A leucine on a short helix of the target, an ImmA/IrrE family metallo-endopeptidase from Enterococcus, was the landmark of this site: side chains from the first and third helices of an 82-residue minibinder gathered around it. Beside it lay strands bearing aromatic and acidic residues, and a loop carrying a glutamate.

Target sequence: MDNIEDLLKENGIDVEITNIESEGFYLPKLRTIFINQNLDELEQKKVLLHESRHALSHNELISLYSKTVFHSKMEDEANRFMIEVLLQDYMNLFALSVDQINYMKFMDYYGIGYDCEEYIKKLLVNYVTSSMYLNVI

Starting binder: SMSEEDKRELIRLVVRKFLERAIEEPGVDADDLREIIDEVIEQMGYEGVDEEEIFERVRDILREYAEEEGPPGVNFSVEALQ

Here is the predicted structure of the unmutated complex.
């Protein structure tokens, strides 16, 4: 948490928590992330991490993301970044190793939507496989 | 004389206030935006502000926001900001 906030500040990116219609968004010409003030703390954290990926990418690419294909790719990358950070946070919070994680409990704890389920399952399999491989060698 | 950093801060506050008002009241338009610009300039004590430049920059930002977000994330009309 502190690391991402420091990184945003170092890159001249501001965060505004205010009343808006969506959960959050990034305005590149303002270098500002807007987060919905009516979200609870966990949801605001998820939005911040998601929008931070957009903000920390090259701002010039925003005009290219007006097309649906490029927009979907940016959203996938932002969601993956958010999930990876939350997974590390979850393991630290509950003192878990990657092979002890129940993906359903992880998703329930953070309120992660089912559209990310397959990515999370694949991520955990890859982590466990990599960990088991390194441990055998 | 305003630096680009001061202009960006002014524009950020205007965008924030516009979006907040658009949540509370449907049909916000160019007159509302101009009113917000005047309020922010007065509240912050900015001097030497080219209000037409600020209006155009805010409108451009809001247009791009509306194109990217689409309904239901947008509760104002870009055409009303002409």
């Amino acid at each position: 948490m502190d690391n991402i906030e420091d990184l945003l500040k170092e890159n001249g990116i501001d965060v505004e928590i205010t009343n808006i219609e969506s959960e959050g968004f990034y305005l590149p010409k303002l270098r500002t992330i807007f987060i919905n003030q009516n979200l609870d703390e966990l949801e605001q954290k998820k939005v911040l991490l998601h929008e931070s990926r957009h903000a920390l990418s090259h701002n010039e690419l925003i005009s290219l993301y007006s097309k649906t294909v490029f927009h979907s790719k940016m959203e996938d990358e932002a969601n993956r970044f958010m999930i990876e950070v939350l997974l590390q946070d979850y393991m630290n919070l509950f003192a878990l190793s990657v092979d002890q994680i129940n993906y359903m409990k992880f998703m329930d704890y953070y309120g992660i939507g089912y559209d990310c389920e397959e990515y999370i399952k694949k991520l955990l399999v890859n982590y466990v496989t990599s960990s088991m491989y390194l441990n055998v060698i | 004389s305003m630096s680009e950093e001061d202009k960006r801060e002014l524009i950020r506050l205007v965008v924030r206030k516009f979006l907040e008002r658009a949540i509370e009241e449907p049909g916000v338009d160019a007159d509302d935006l101009r009113e917000i610009i005047d309020e922010v300039i007065e509240q912050m004590g900015y001097e030497g502000v080219d209000e037409e430049e600020i209006f155009e920059r805010v409108r451009d930002i809001l247009r791009e926001y509306a194109e990217e977000e689409g309904p239901p994330g947008v509760n104002f009309s870009v055409e009303a900001l002409q």

All structures and binding effects here were predicted, and none is an experimental finding. Each design changed binder residues in the current lead, initially the starting binder.

The binder was altered by Asn75→Leu, and its predicted grip stayed about as it was. This loop position lost its hydrogen bond to target Glu21 but still rested against it, suggesting that the bond was worth little. The change was not kept.

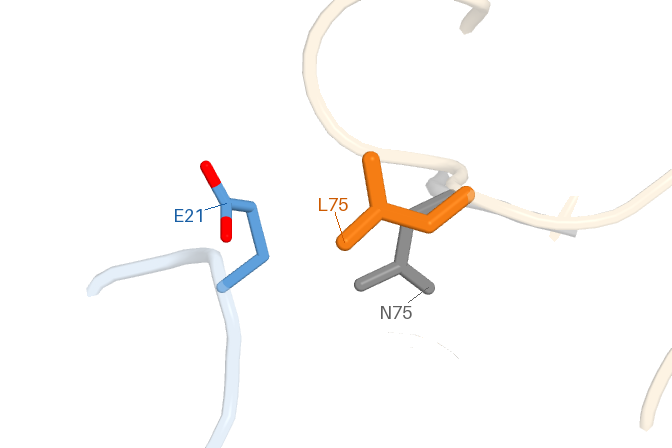
Asn75→Leu beside target Glu21, with the old side chain gray, the new one orange and the target blue. Dashes in these pictures mark polar contacts in a single prediction; some don't hold up in repeat predictions, and the text doesn't count them.

Ile23→Pro was evaluated for its effect on binding, and the prediction was unfavorable. Binder Ile23, in the first helix, had lain against target Asn19, Ile20 and Glu21, whereas the variant could not be placed reliably. Proline lacks a backbone amide hydrogen and may have distorted the helix.

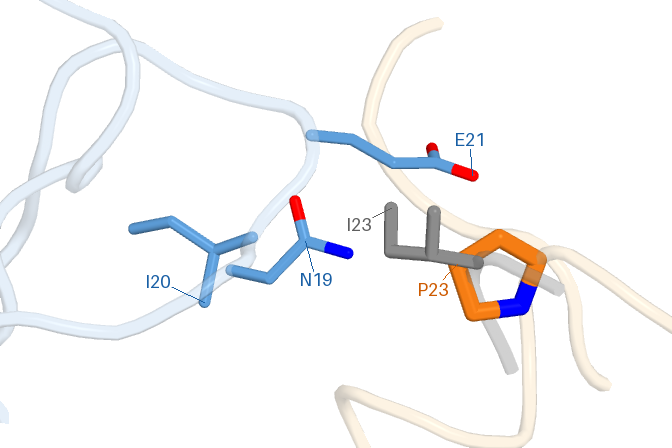
Ile23→Pro with target Asn19, Ile20 and Glu21.

Arg8→Glu/Val15→Lys/Glu64→Ala was expected to weaken the complex. Binder Arg8 and Val15 had touched target Leu30, the landmark leucine, while binder Glu64 formed a salt bridge with target Lys29. No dependable arrangement emerged. Burying lysine's charge beside a leucine was a plausible cost, though no change was tested alone.

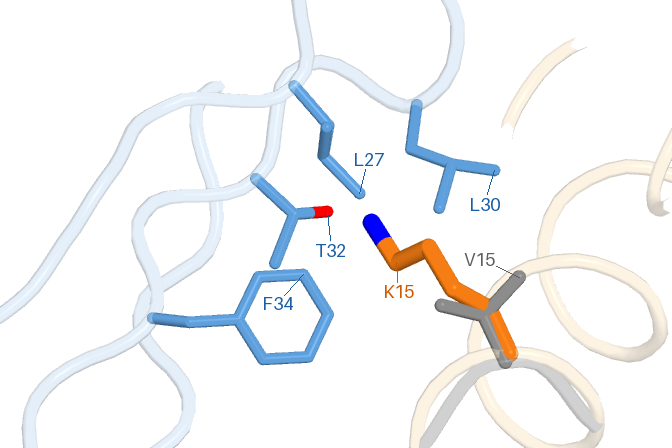
Val15→Lys, overlaid on the earlier pose, with target Leu27, Leu30, Thr32 and Phe34.

The Arg12→Ile/Ile61→Lys/Pro72→Leu design seemed, in the model, to bind less strongly than the current lead. Binder Arg12 had paired with target Asp14 and hydrogen-bonded to target Thr32, neither of which an isoleucine side chain can do. Binder Ile61, in the third helix, had leaned on target Lys29 and Leu30, while binder Pro72 only grazed target Glu21. The variant's placement was uncertain, leaving the cause open.

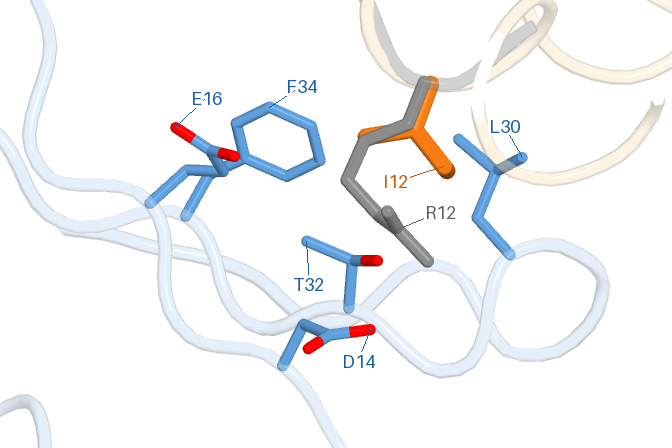
Arg12→Ile, overlaid on the earlier pose, with target Asp14, Glu16 and Thr32.

Set against the current lead, Leu19→Gln/Ile61→Met/Pro72→Ile was predicted to bind more weakly. Binder Leu19 had met the ring of target Phe25, a surface that polar glutamine probably suited less well. No trustworthy complex was obtained, and the other changes may have shared the blame.

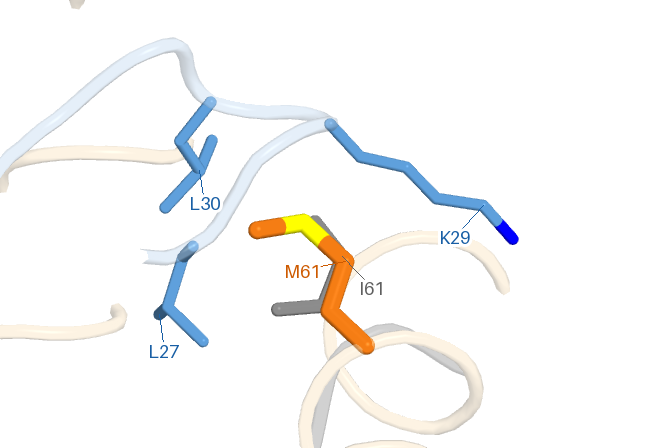
Ile61→Met, overlaid on the earlier pose, with target Leu27, Lys29 and Leu30.

Predicted binding with Ile23→Val/Pro72→Gly/Asn75→Gly improved, and this became the current lead. Valine still covered target Asn19, Ile20 and Glu21, the glycines made little or no contact, and binder Leu19 now reached target Ile20. Smaller side chains may have let the helix settle closer, but the credit belonged to the set.

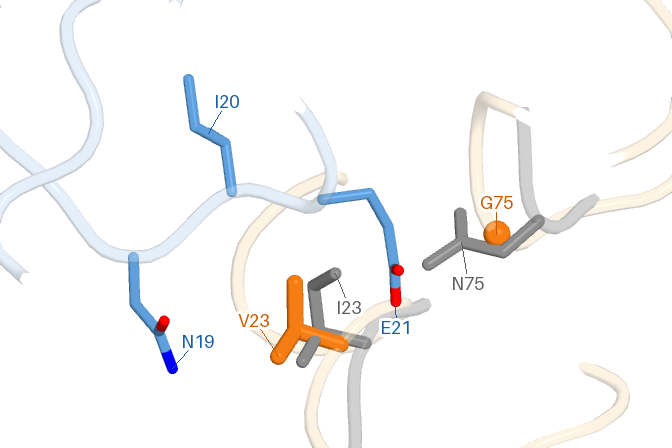
Ile23→Val and Asn75→Gly with target Asn19, Ile20 and Glu21.

Altering the binder by Asp29→Asn/Val74→Gly/Gly75→Pro loosened its predicted grip. Binder position 29 stayed off the interface, position 74 still brushed target Glu21, and the proline pressed against that glutamate. These contacts did not explain the loss; a shift in loop shape was one possibility.

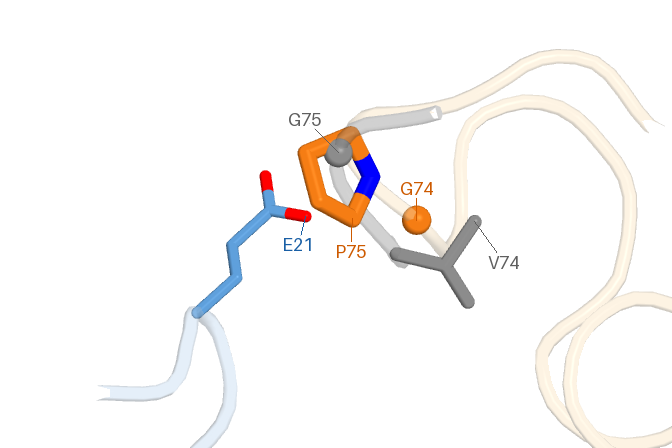
Gly75→Pro and Val74→Gly beside target Glu21.

For Arg12→His/Arg16→Gln/Gly75→His, the computed verdict on binding was strongly unfavorable. The binder's arginines had reached from the first helix to form salt bridges with target Asp14 and Glu16, and the variant found no convincing placement. Glutamine is neutral and histidine mostly so, which probably left this acidic strand without partners.

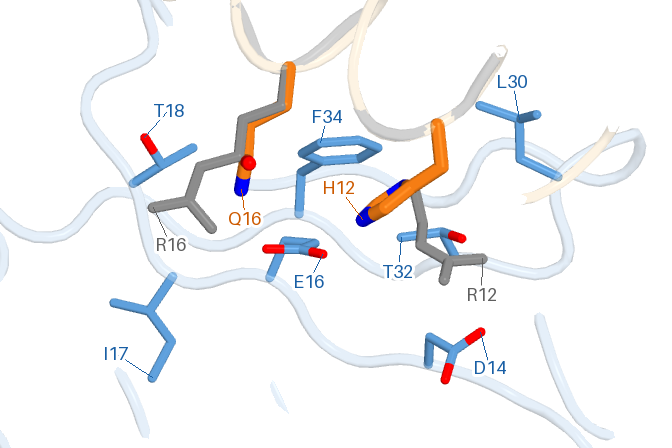
Arg12→His and Arg16→Gln, overlaid on the earlier pose, with target Asp14, Glu16, Thr18 and Thr32.

Ile11→Met was expected to strengthen the complex, and it was carried forward. Both side chains lay against target Leu30, but binder Val15, a helical turn away, now also met target Phe34. Unbranched, flexible methionine may have allowed this hydrophobic patch to fit more snugly.

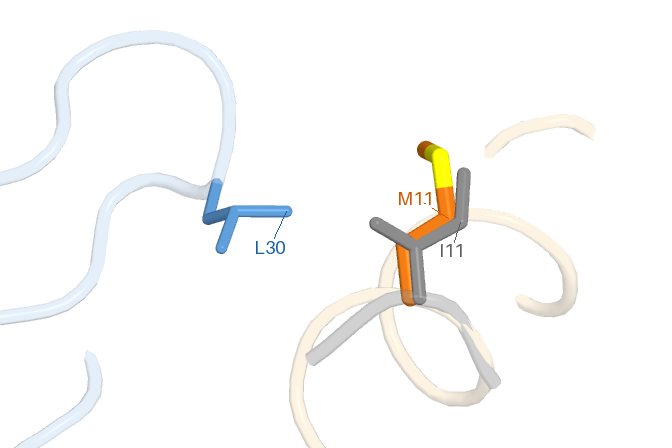
Ile11→Met beside target Leu30.

The Arg16→His/Glu20→Tyr/Gly75→Ile design appeared in the prediction to bind far less strongly than the current lead. It removed binder Arg16, the partner of target Glu16, and binder Glu20, which had hydrogen-bonded to target Thr18. Its own contacts could not be established. Another large loss involving binder Arg16 pointed to that residue without isolating it.

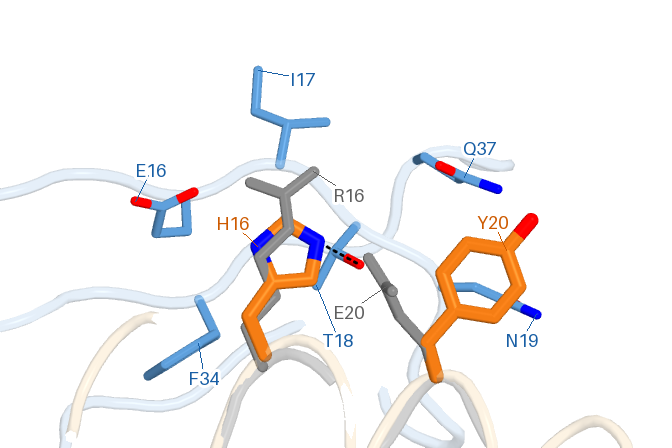
Arg16→His and Glu20→Tyr with target Glu16, Thr18 and their neighbors.

Between Glu69→Gln and the current lead, predicted binding was about the same, so the lead stood. Neither side chain at this third-helix position engaged the target consistently, which presumably made the charge dispensable.

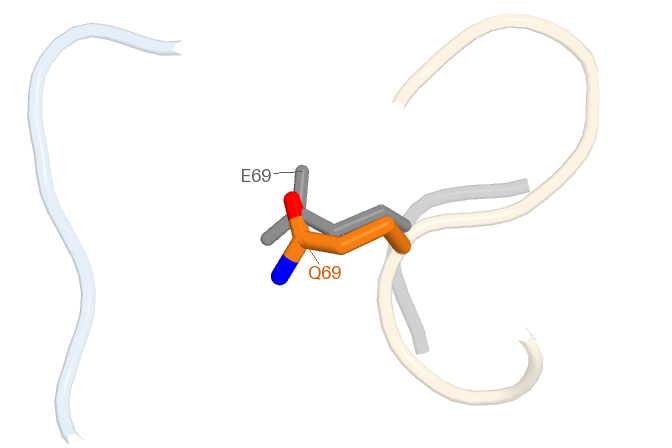
Glu69→Gln, with no target residue near enough to draw.

Modelled binding with Val15→Leu/Ala22→Lys/Tyr65→His worsened greatly. The leucine added target Leu27 to its neighbors Leu30 and Phe34, the lysine formed a salt bridge with target Glu21, which alanine had hardly reached, and the histidine remained on target Phe25 and Leu27. However, the binder sat differently, so these contacts were not simply additions to the old interface. The larger leucine may have crowded the original fit.

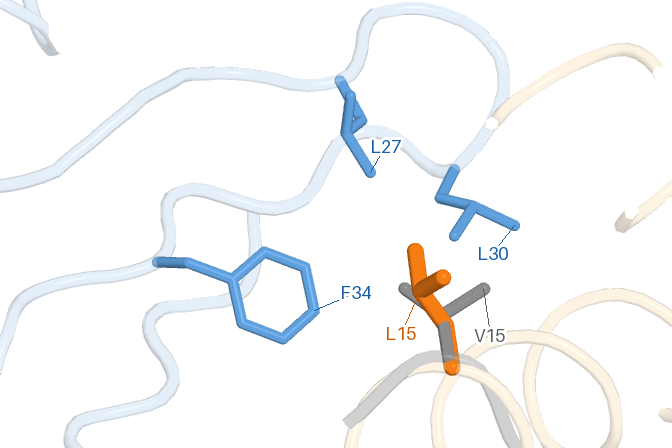
Val15→Leu with target Leu27, Leu30 and Phe34.

The binder was altered by Gln43→Glu/Gly75→Asn/Gln82→Asn, leaving its predicted grip much as before. Binder positions 43 and 82 stayed clear of the target, and the restored Asn75 rested on target Glu21. Binder Arg16 gained a hydrogen bond to target Thr18, and binder Glu64 met target Lys29. These contacts brought no evident benefit, and the changes were dropped.

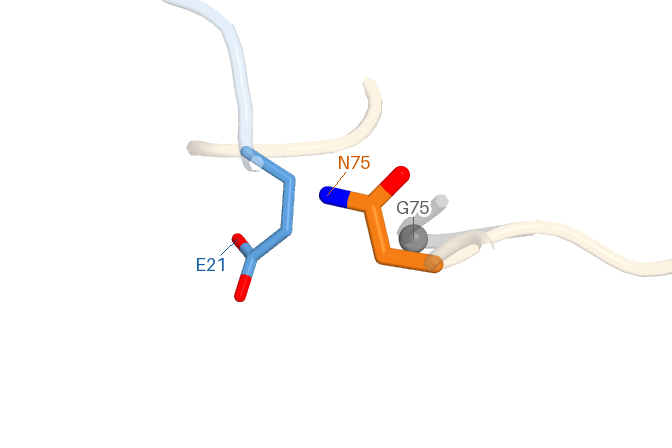
Gly75→Asn beside target Glu21.

Arg12→Lys/Tyr65→Lys received a favorable binding prediction and became the current lead. Binder Lys12 preserved the salt bridges that arginine was by then making with target Asp14 and Glu16. Binder Lys65 lay along target Phe25 and Leu27, as tyrosine had, and added a hydrogen bond to the backbone of target Tyr26. Lysine can do both because its hydrocarbon stem ends in an amino group. Elsewhere, binder Leu19 reached target Phe34, and binder Gly73 formed a backbone-to-backbone hydrogen bond with target Ser22, although binder Glu9 came near the like charge of target Asp14. Neither change could be credited alone.

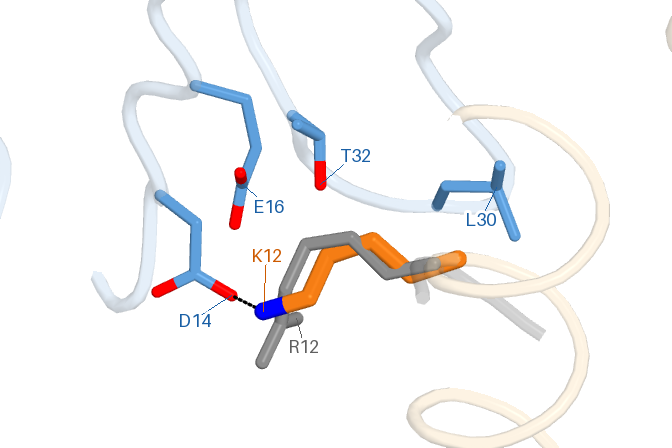
Arg12→Lys with target Asp14, Glu16, Leu30 and Thr32.

Tyr46→Phe/Glu69→Gln was expected to leave the complex about as stable, and was not adopted. Binder loop position 46 had no lasting contact, and position 69 only skimmed target Phe25 before and after. A new contact between binder Arg8 and target Arg31 made no apparent difference.

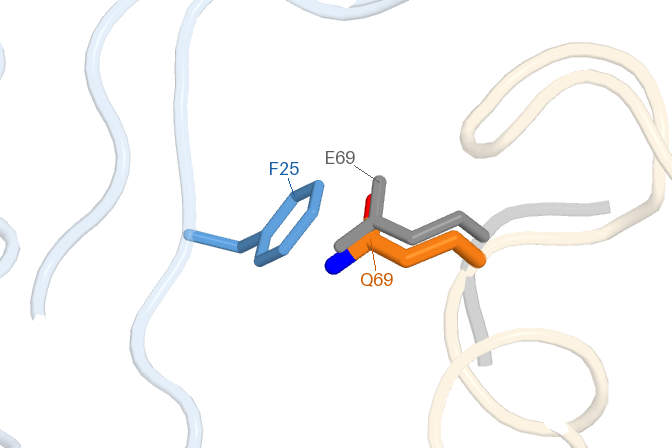
Glu69→Gln beside target Phe25.

The Gly75→Leu design seemed, as modelled, to bind less strongly than the current lead. Leucine made fuller contact with target Glu21, but the hydrogen bonds from binder Lys65 to target Tyr26 and from binder Gly73 to target Ser22 disappeared. Leucine had been tolerated here in the starting binder, which lacked those bonds, so its cost probably depended on the newer arrangement.

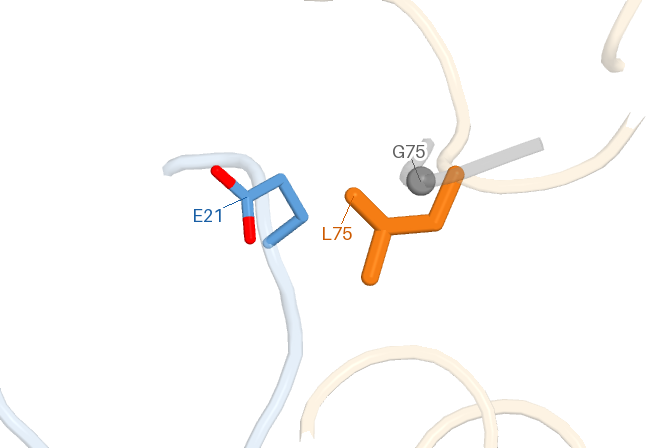
Gly75→Leu beside target Glu21.

Glu69→Gln, tried alone against the current lead, was predicted to bind about equally and was not kept. Glutamine lightly touched target Ser22 as well as Phe25, and the bond from binder Gly73 to target Ser22 was lost. That bond alone therefore seemed unlikely to explain the preceding design's decline.

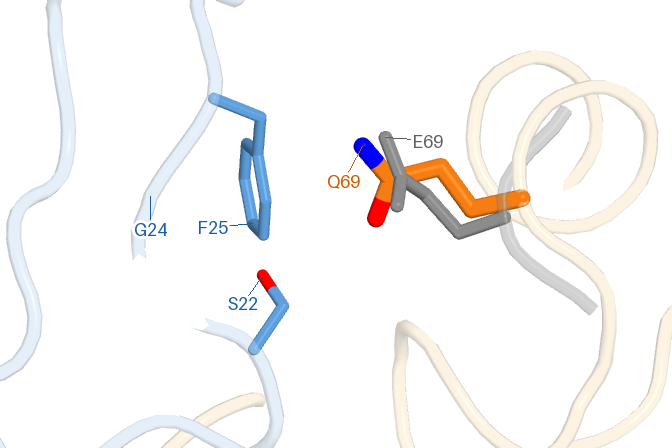
Glu69→Gln with target Ser22, Gly24 and Phe25.

Computed binding with Glu25→Asn/Glu51→Arg held, and the current lead remained. These binder positions, in a loop and the third helix, had no persistent target contact in either form, which was presumably why even a charge reversal was tolerated.

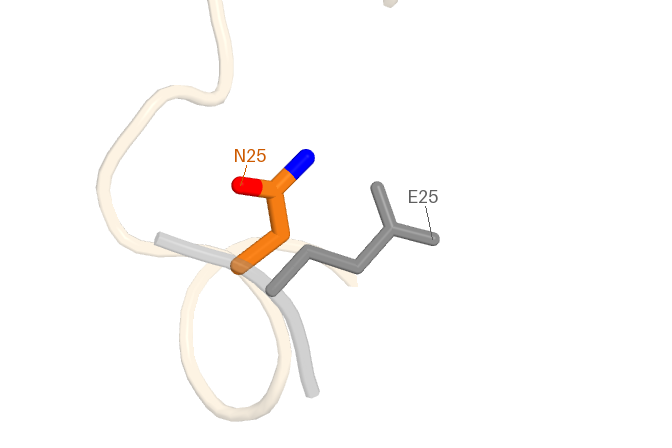
Glu25→Asn, with no target residue near enough to draw.

The best design overall carried Ile11→Met/Arg12→Lys/Ile23→Val/Tyr65→Lys/Pro72→Gly/Asn75→Gly. It was predicted to bind far better than the starting binder, with a confidently modelled interface.

Final binder: SMSEEDKRELMKLVVRKFLERAVEEPGVDADDLREIIDEVIEQMGYEGVDEEEIFERVRDILREKAEEEGPGGVGFSVEALQ

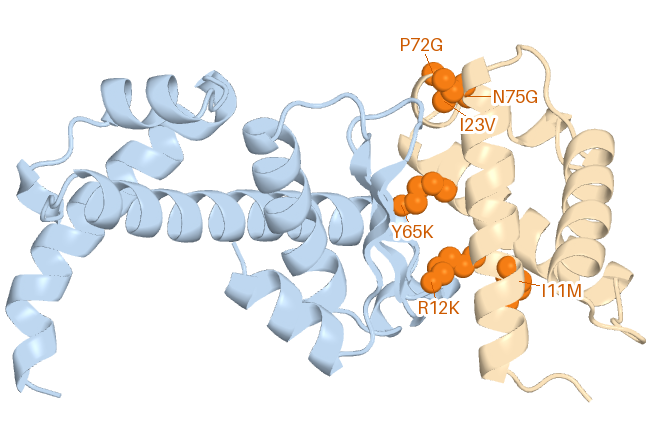
The final complex, with the target pale blue, the binder pale orange and side chains that differ from the start as orange spheres.

The predictions favored a binder whose first helix offered both a hydrophobic face and positive charge. Binder Met11, Val15 and Leu19, helped by Ile61 from the third helix, covered target Ile20, Phe25, Leu27, Leu30 and Phe34, while the compact binder Val23 met the target loop around Glu21. Binder Lys12 and Arg16 answered target Asp14 and Glu16, and binder Glu20 hydrogen-bonded to target Thr18. The favored design also had a long side chain with a hydrogen-bonding tip at binder position 65, and glycines at 72 and 75. Among the gains, only Met11 was tested alone.

The predictions argued against proline at binder position 23 and against leucine at 75 in the final setting. Less certainly, because the changes came in groups, they disfavored losing positive charge at 12 or 16, adding charge or bulk at 15, and placing polar side chains at 19 or 61. Extra contact with target Glu21 did not by itself signal better predicted binding.